# Mutating a minibinder against a phage Gp138 domain protein

The target is the phage protein Gp138 N-terminal domain-containing protein from Rummeliibacillus.

Target sequence: MAADTNFFKNFRNQILFSINTAFPAKVLAFDESSLEAKIQPLFKVKEVGEEPETVPLIEGVPALKYEFSVEGGPVQSYEPVLKAGKIVLCVCAQRSLDDAFEGKPYYAGKSRILDIQDAVIVGVLR

Starting binder sequence: GSKVYDAIYQAHRLYVDVVNGNGSLKDLRRRLRKLERDIKQPLKDEDKYNSIEVILIKPVKNMAKQIAIDYRELVKRRRSQ

In silico complex, binder last:
Amino acid sequence: MAADTNFFKNFRNQILFSINTAFPAKVLAFDESSLEAKIQPLFKVKEVGEEPETVPLIEGVPALKYEFSVEGGPVQSYEPVLKAGKIVLCVCAQRSLDDAFEGKPYYAGKSRILDIQDAVIVGVLR
Amino acid sequence: GSKVYDAIYQAHRLYVDVVNGNGSLKDLRRRLRKLERDIKQPLKDEDKYNSIEVILIKPVKNMAKQIAIDYRELVKRRRSQ
Repeated sequence: MAADTNFFKNFRNQILFSINTAFPAKVLAFDESSLEAKIQPLFKVKEVGEEPETVPLIEGVPALKYEFSVEGGPVQSYEPVLKAGKIVLCVCAQRSLDDAFEGKPYYAGKSRILDIQDAVIVGVLR
Repeated sequence: GSKVYDAIYQAHRLYVDVVNGNGSLKDLRRRLRKLERDIKQPLKDEDKYNSIEVILIKPVKNMAKQIAIDYRELVKRRRSQ
């Protein structure tokens, strides 16, 4: 394969591998008061010239709660209960979530873009 | 322009030359070391780059790692001939 083609294929792949969108993880621990989990990402990463390696565990990963009403009734809140050993799906925010909860538009800077540290648990896979 | 886009262009040219064995080992090593220096600095000076350029820095660094591997293979081939 021509060297020009190989370069652009490899560069494309490096761009794709540098972003995180959604990934499976195992729950190691869950704090019901904060609705945060310690998780082990289940995919491995392969750096150029190295063997695939386990992604470090992540602490303090928020789990979504859901709010619903039935036929215009009162809003009900459903909080997750994530038993250790569950396999969950995590979704990464496009930008840092650090300042998101004030409810006002914020500038997230440039340092975290599709960063695994901005993962949120969106549901149990099994 | 952009030092990030210039680094991408230089990485492409260097990769092709290393893979095809074009040029002296001394020249190729000098170009590789320059590339490595040029992509190290943008991380320290984010204000000069837009969000797309920032996203591309790590991919370019990884391409430089690949070029370094290919350069070492070229060195081995020339020493075995």

All structures and binding effects here are computed predictions, with no experimental measurements behind them.

## 1. D47K

Problem: The starting binder is the first reference, the design a candidate must beat. Its loop residue Asp47 only grazes target Lys110. Is D47K predicted to weaken the interaction?

Solution: No, it is essentially unaffected, and the reference stays. Lys47 makes a backbone hydrogen bond to target Lys110, but this bond apparently adds little.

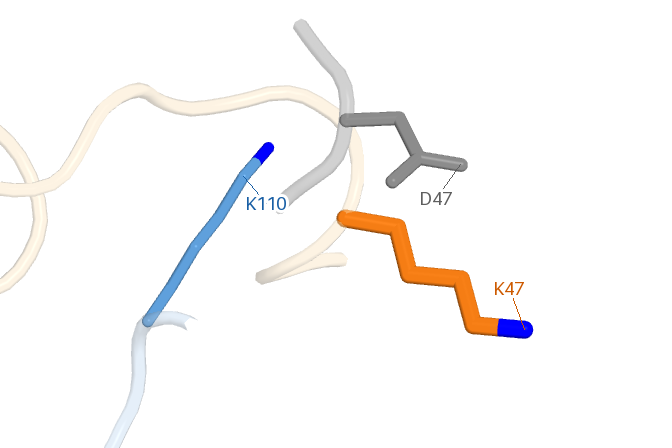
D47K beside target Lys110, with the old side chain in gray, the new one in orange and the target in blue. Only one of the repeated predictions is pictured each time, with dashes for its possible hydrogen bonds; the text goes by what most predictions agree on, which may be fewer bonds.

## 2. Y15K

Problem: Binder Tyr15, in helix 1, rests against target Ala3, Asn6 and Phe7. Relative to the reference, is Y15K a tighter or a looser binder?

Solution: Looser, by prediction, so Tyr15 stays. Lys15 reaches only target Phe7. A slender, charged chain probably cannot cover the surface that the broad ring does.

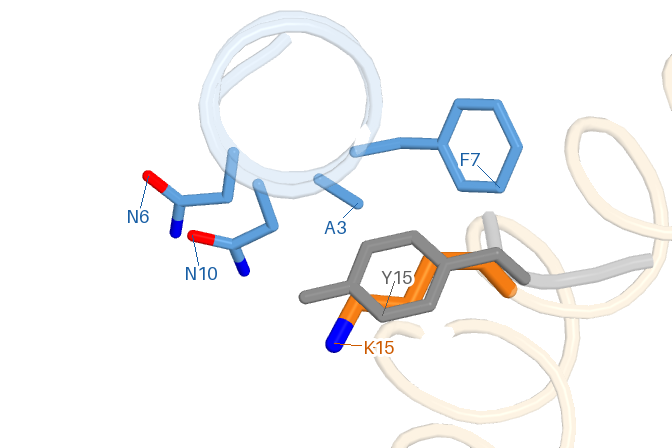
Y15K with target Ala3, Asn6, Phe7 and Asn10.

## 3. I8K

Problem: Binder Ile8, in helix 1, packs against target Phe11. Hypothetically, would I8K make binding worse or better?

Solution: Neither, in the model, and the mutation is dropped. Lys8 still meets target Phe11, which binder Leu56 now touches too. The hydrocarbon stretch of lysine may stand in for isoleucine.

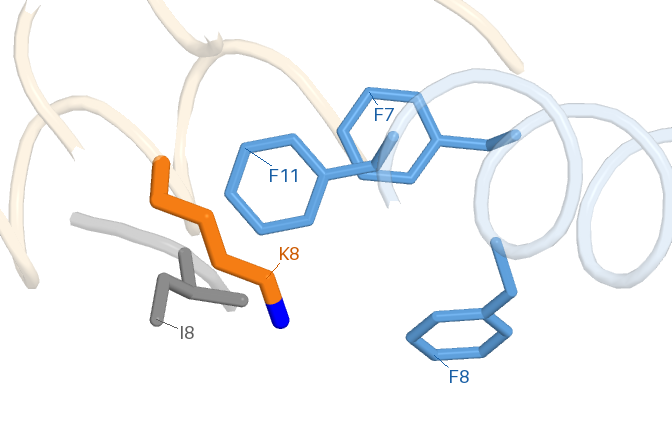
I8K with target Phe7, Phe8 and Phe11.

## 4. I69L

Problem: Binder Ile69, in helix 3, brushes target Val48 and Gly49. Estimate whether I69L improves, impairs or maintains binding.

Solution: It is expected to maintain binding, leaving the reference unchanged. Leu69 touches the same pair just as lightly, so exchanging similarly sized hydrophobic residues seems to matter little here.

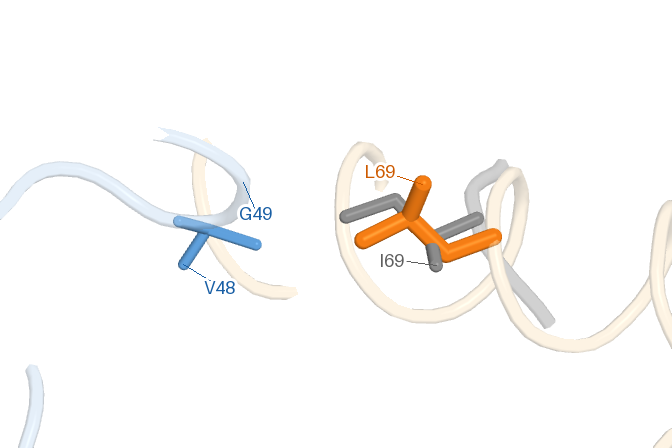
I69L with target Val48 and Gly49.

## 5. K58M

Problem: Binder Lys58, in helix 3, has no lasting contact with the target. Does K58M weaken the interaction?

Solution: No, the predicted interaction is much the same, and Lys58 is retained. Met58 also fails to engage the target. Binder Lys65 gains a salt bridge to target Glu47, without evident overall benefit.

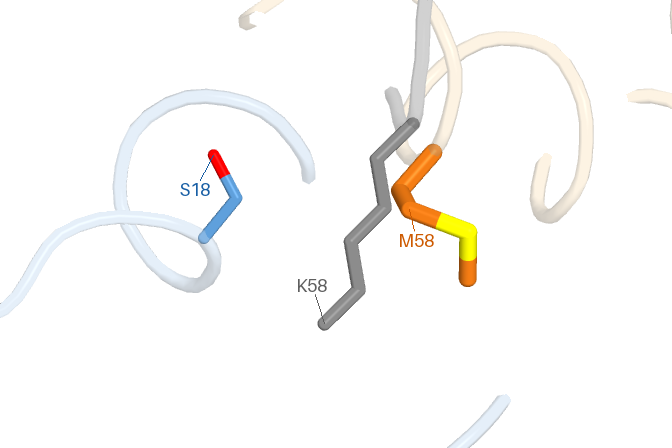
K58M with target Ser18.

## 6. P59V

Problem: Binder Pro59, in helix 3, nestles against target Phe11, Gln14, Ile15 and Ser18. Is the P59V candidate tighter or looser than the reference?

Solution: Neither; computed affinity roughly matches, so Pro59 stays. Val59 keeps all those contacts except Ser18.

Elsewhere, binder Asn50 and Ile52 now touch target Lys110 and Ile113, respectively, and binder Ser51 hydrogen-bonds to the backbone of target Ser111. Binder Tyr49 loses its backbone hydrogen bond to target Lys110, while binder Ile55 and Val60 leave target Ile113 and Phe11. These gains and losses may cancel.

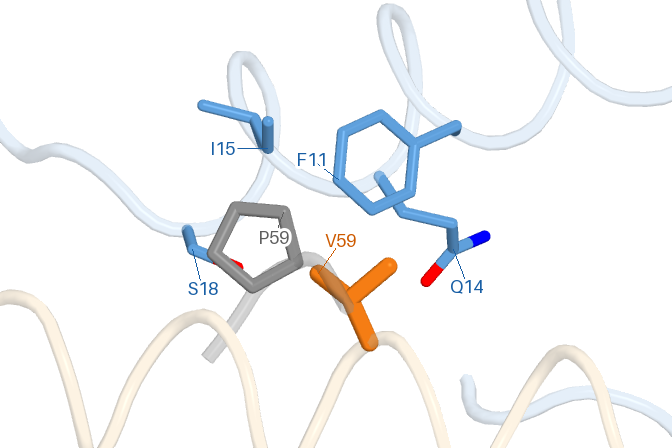
P59V with target Phe11, Gln14, Ile15 and Ser18.

## 7. I55L

Problem: Binder Ile55, in helix 3, leans on target Ile113. Would I55L make the design worse or better at binding?

Solution: Better, the model predicts, and this candidate becomes the reference. Leu55 packs against target Ile19, while binder Ser51 takes up contact with target Ile113. Leucine branches farther from the backbone than isoleucine, which may suit both the helix and the reach to this hydrophobic partner.

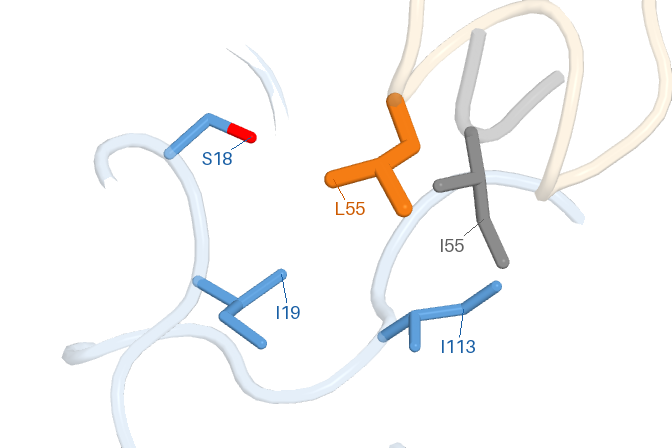
I55L with target Ser18, Ile19 and Ile113.

## 8. Y15M

Problem: In the I55L reference, binder Tyr15 still covers target Ala3, Asn6 and Phe7. Estimate whether Y15M improves, impairs or maintains binding.

Solution: It impairs predicted binding and is discarded. Met15, like Lys15, holds only target Phe7. Since an uncharged replacement also falls short, the missing tyrosine ring is a likelier explanation than charge.

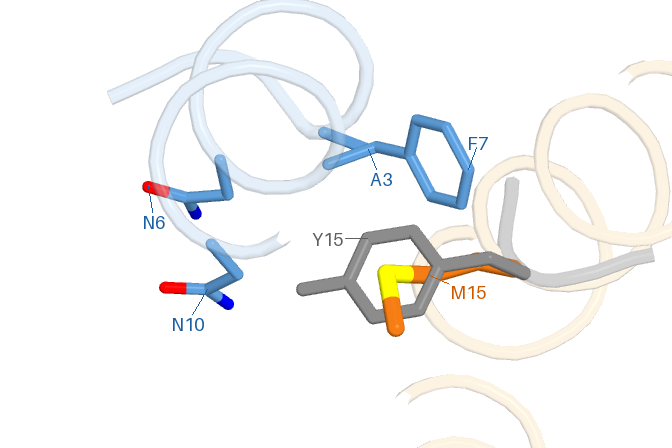
Y15M with target Ala3, Asn6, Phe7 and Asn10.

## 9. N62Q

Problem: Binder Asn62, in helix 3, hydrogen-bonds to target Gln14 and Glu47 and lies against Gln14 and Val48. Does N62Q weaken the interaction?

Solution: No, the modelled interaction tightens, making I55L+N62Q the reference. Gln62 packs against target Gln14 and Glu47 and hydrogen-bonds to the backbone of target Val48. The extra methylene probably lets the amide reach a backbone partner, which is generally less mobile than a side chain.

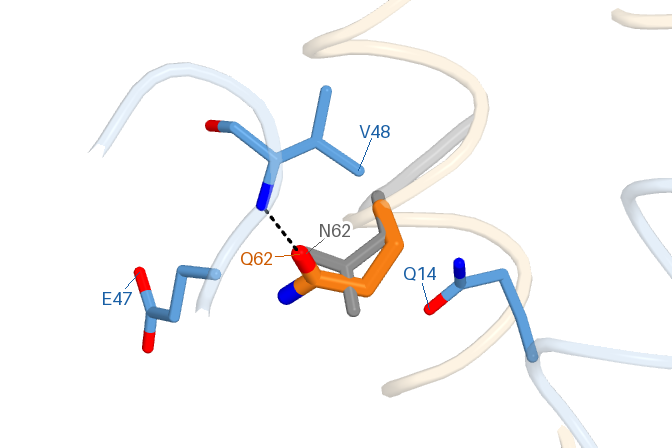
N62Q with target Gln14, Glu47 and Val48.

## 10. V60P

Problem: Binder Val60, in helix 3, contacts target Phe11. Relative to the reference, does V60P bind more tightly or more loosely?

Solution: Far more loosely, by prediction, so Val60 stays. The candidate cannot be placed reliably on the target, leaving its contacts unknown. Proline lacks the backbone amide hydrogen used in helical bonding, and adding one directly after binder Pro59 may distort the helix.

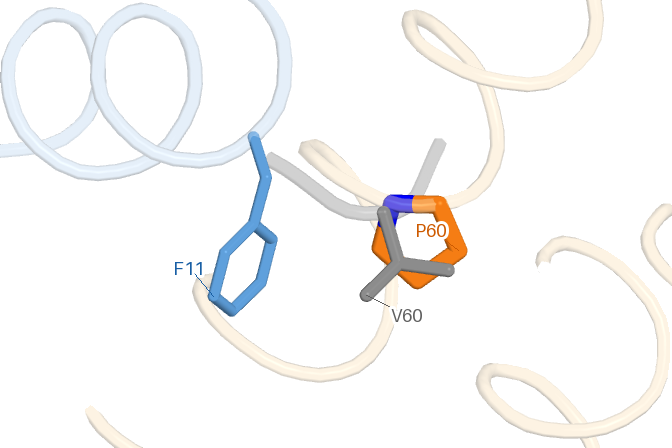
V60P with target Phe11.

## 11. E46I

Problem: Binder Glu46, in a loop, touches target Lys110 in the starting design but has no consistent partner in the reference. Hypothetically, would E46I make binding worse or better?

Solution: Neither is predicted, and Glu46 remains. Ile46 finds no steady partner either, so its hydrophobic surface probably goes unused.

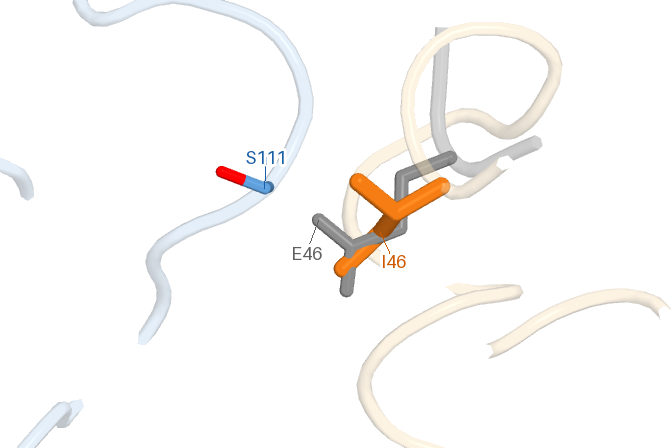
E46I with target Ser111.

## 12. Q62R

Problem: Binder Gln62 lies against target Gln14 and Glu47 and hydrogen-bonds to the backbone of target Val48. Estimate whether Q62R improves, impairs or maintains binding.

Solution: It is expected to impair binding, so Gln62 is kept. Arg62 touches target Gln14 and Val48 and forms a salt bridge with target Glu47. However, the backbone hydrogen bond disappears, and binder Lys65 loses its own bridge to Glu47. Arginine seems to take over a neighbour's partner while giving up a useful bond.

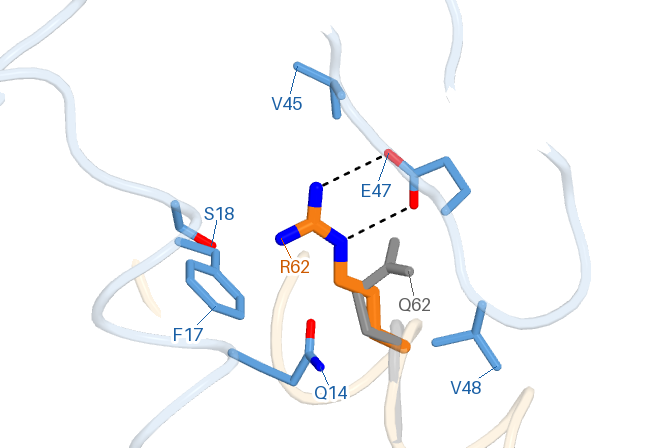
Q62R with surrounding target residues, including Gln14, Glu47 and Val48.

## 13. K65P

Problem: Binder Lys65, in helix 3, forms a salt bridge with target Glu47 and rests on target Val48. Does K65P weaken the interaction?

Solution: Yes, the predicted interaction is much weaker, and the reference stands. Pro65 still touches target Val48 but cannot form the bridge. Binder Met63 and Gln66 lose target Asn10 and Val48, respectively, although binder Leu56 gains target Phe11. These wider changes suggest that proline disturbs the helix as well as removing a charge.

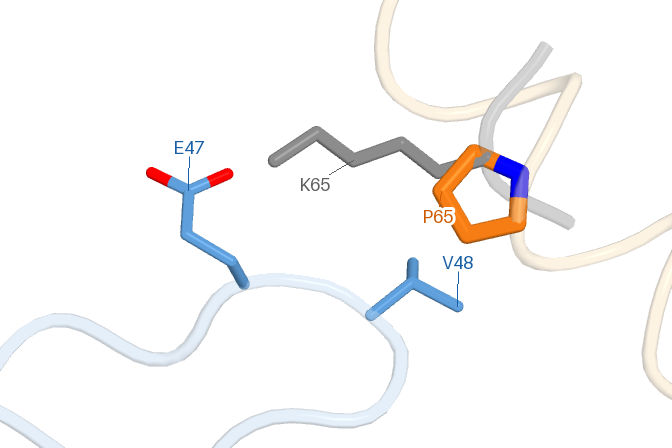
K65P with target Glu47 and Val48.

## 14. I69W

Problem: Binder Ile69 makes only glancing contact with target Val48 and Gly49. Is the I69W candidate a tighter or a looser binder than the reference?

Solution: Looser in the model, so Ile69 stays. Trp69 makes no stable contact with the target. Its bulky ring may fit poorly where leucine is tolerated, though the contacts alone do not explain the decline.

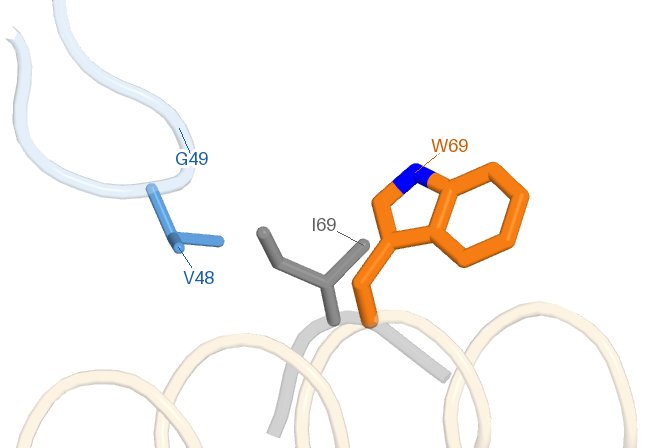
I69W with target Val48 and Gly49.

## 15. V60Q

Problem: Binder Val60 sits against the ring of target Phe11. Would V60Q make the design worse or better at binding?

Solution: Worse, as computed, and the mutation is set aside. Gln60 still touches target Phe11, but contacts along binder helix 1 rearrange. Binder Tyr5 gains target Phe7 and Phe11, binder Ile8 switches from Phe11 to Phe7, and binder Ala11 and His12 lose target Phe7 and Phe8, respectively. A longer, polar side chain probably unsettles this hydrophobic cluster.

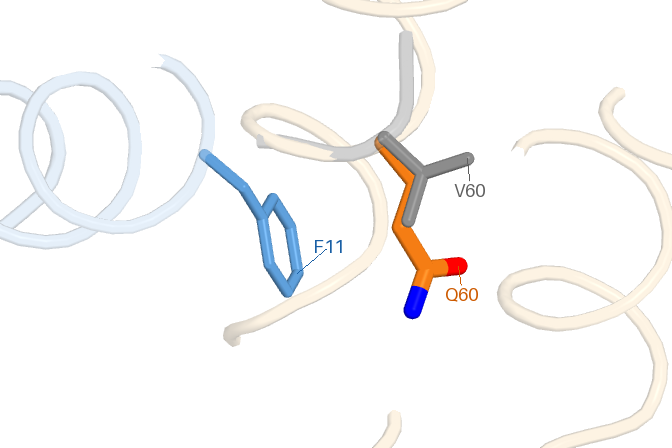
V60Q with target Phe11.

## 16. D47P

Problem: Binder Asp47 just brushes target Lys110 from its loop. Estimate whether D47P improves, impairs or maintains binding.

Solution: It maintains predicted binding and is not adopted. Pro47 has no persistent target contact, while binder Ser51 gains a hydrogen bond to the backbone of target Gly109. The loop probably accommodates proline more easily than helical positions 60 and 65 do.

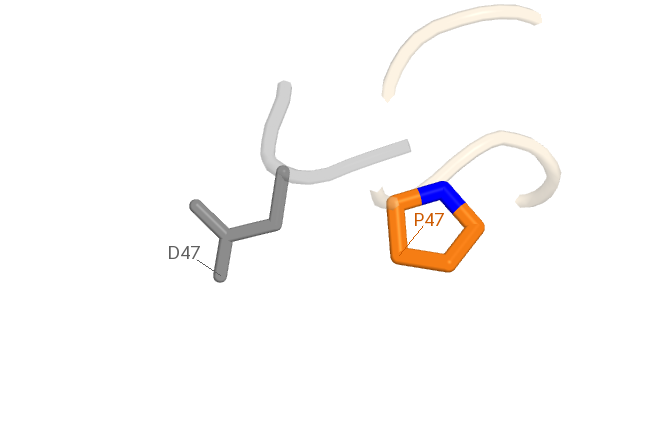
D47P, with the old binder overlaid on the new pose and no target residue near enough to draw.

## The resulting design

The best design is I55L+N62Q. It is predicted to bind far better than the starting binder, and its interface is modelled with confidence.

Final binder sequence: GSKVYDAIYQAHRLYVDVVNGNGSLKDLRRRLRKLERDIKQPLKDEDKYNSIEVLLIKPVKQMAKQIAIDYRELVKRRRSQ

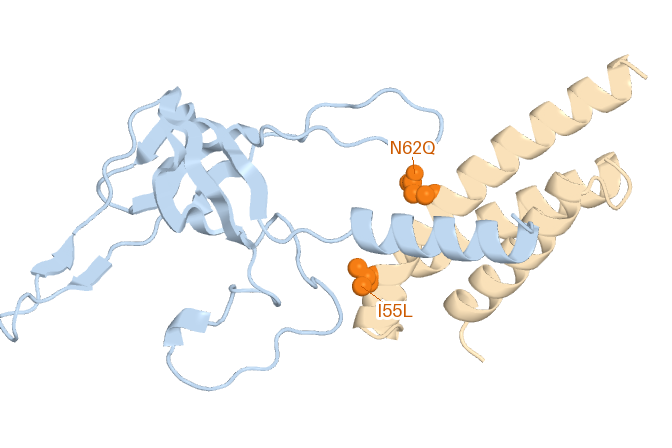
The whole final complex, with the target in pale blue, the binder in pale orange and the I55L+N62Q side chains as orange spheres.

## What this target wants from a binder

The predictions favor nonpolar coverage of target Phe7, Phe11, Ile15 and Ile19, supplied by binder Ile8, Ala11 and Tyr15 in helix 1 and Leu55, Leu56, Pro59, Val60 and Met63 in helix 3. Among the residues tried, they prefer aromatic tyrosine at 15, leucine at 55 and compact valine at 60. Position 8 tolerates lysine, and 59 tolerates valine.

Beside target Glu47 and Val48, they favor a neutral amide at binder position 62 that is long enough to reach the target backbone, with Lys65 supplying the salt bridge. Binder His12 and Arg13 also engage target Asp4, and binder Ser51 hydrogen-bonds to target Arg95, Lys110 and Ser111, but no candidate tests these binder positions.

The mutations tried at binder positions 46, 47 and 58 make little predicted difference. The predictions argue against losing the ring at 15, placing glutamine at 60, adding a competing arginine at 62 or enlarging 69 to tryptophan, and most strongly against proline at 60 or 65.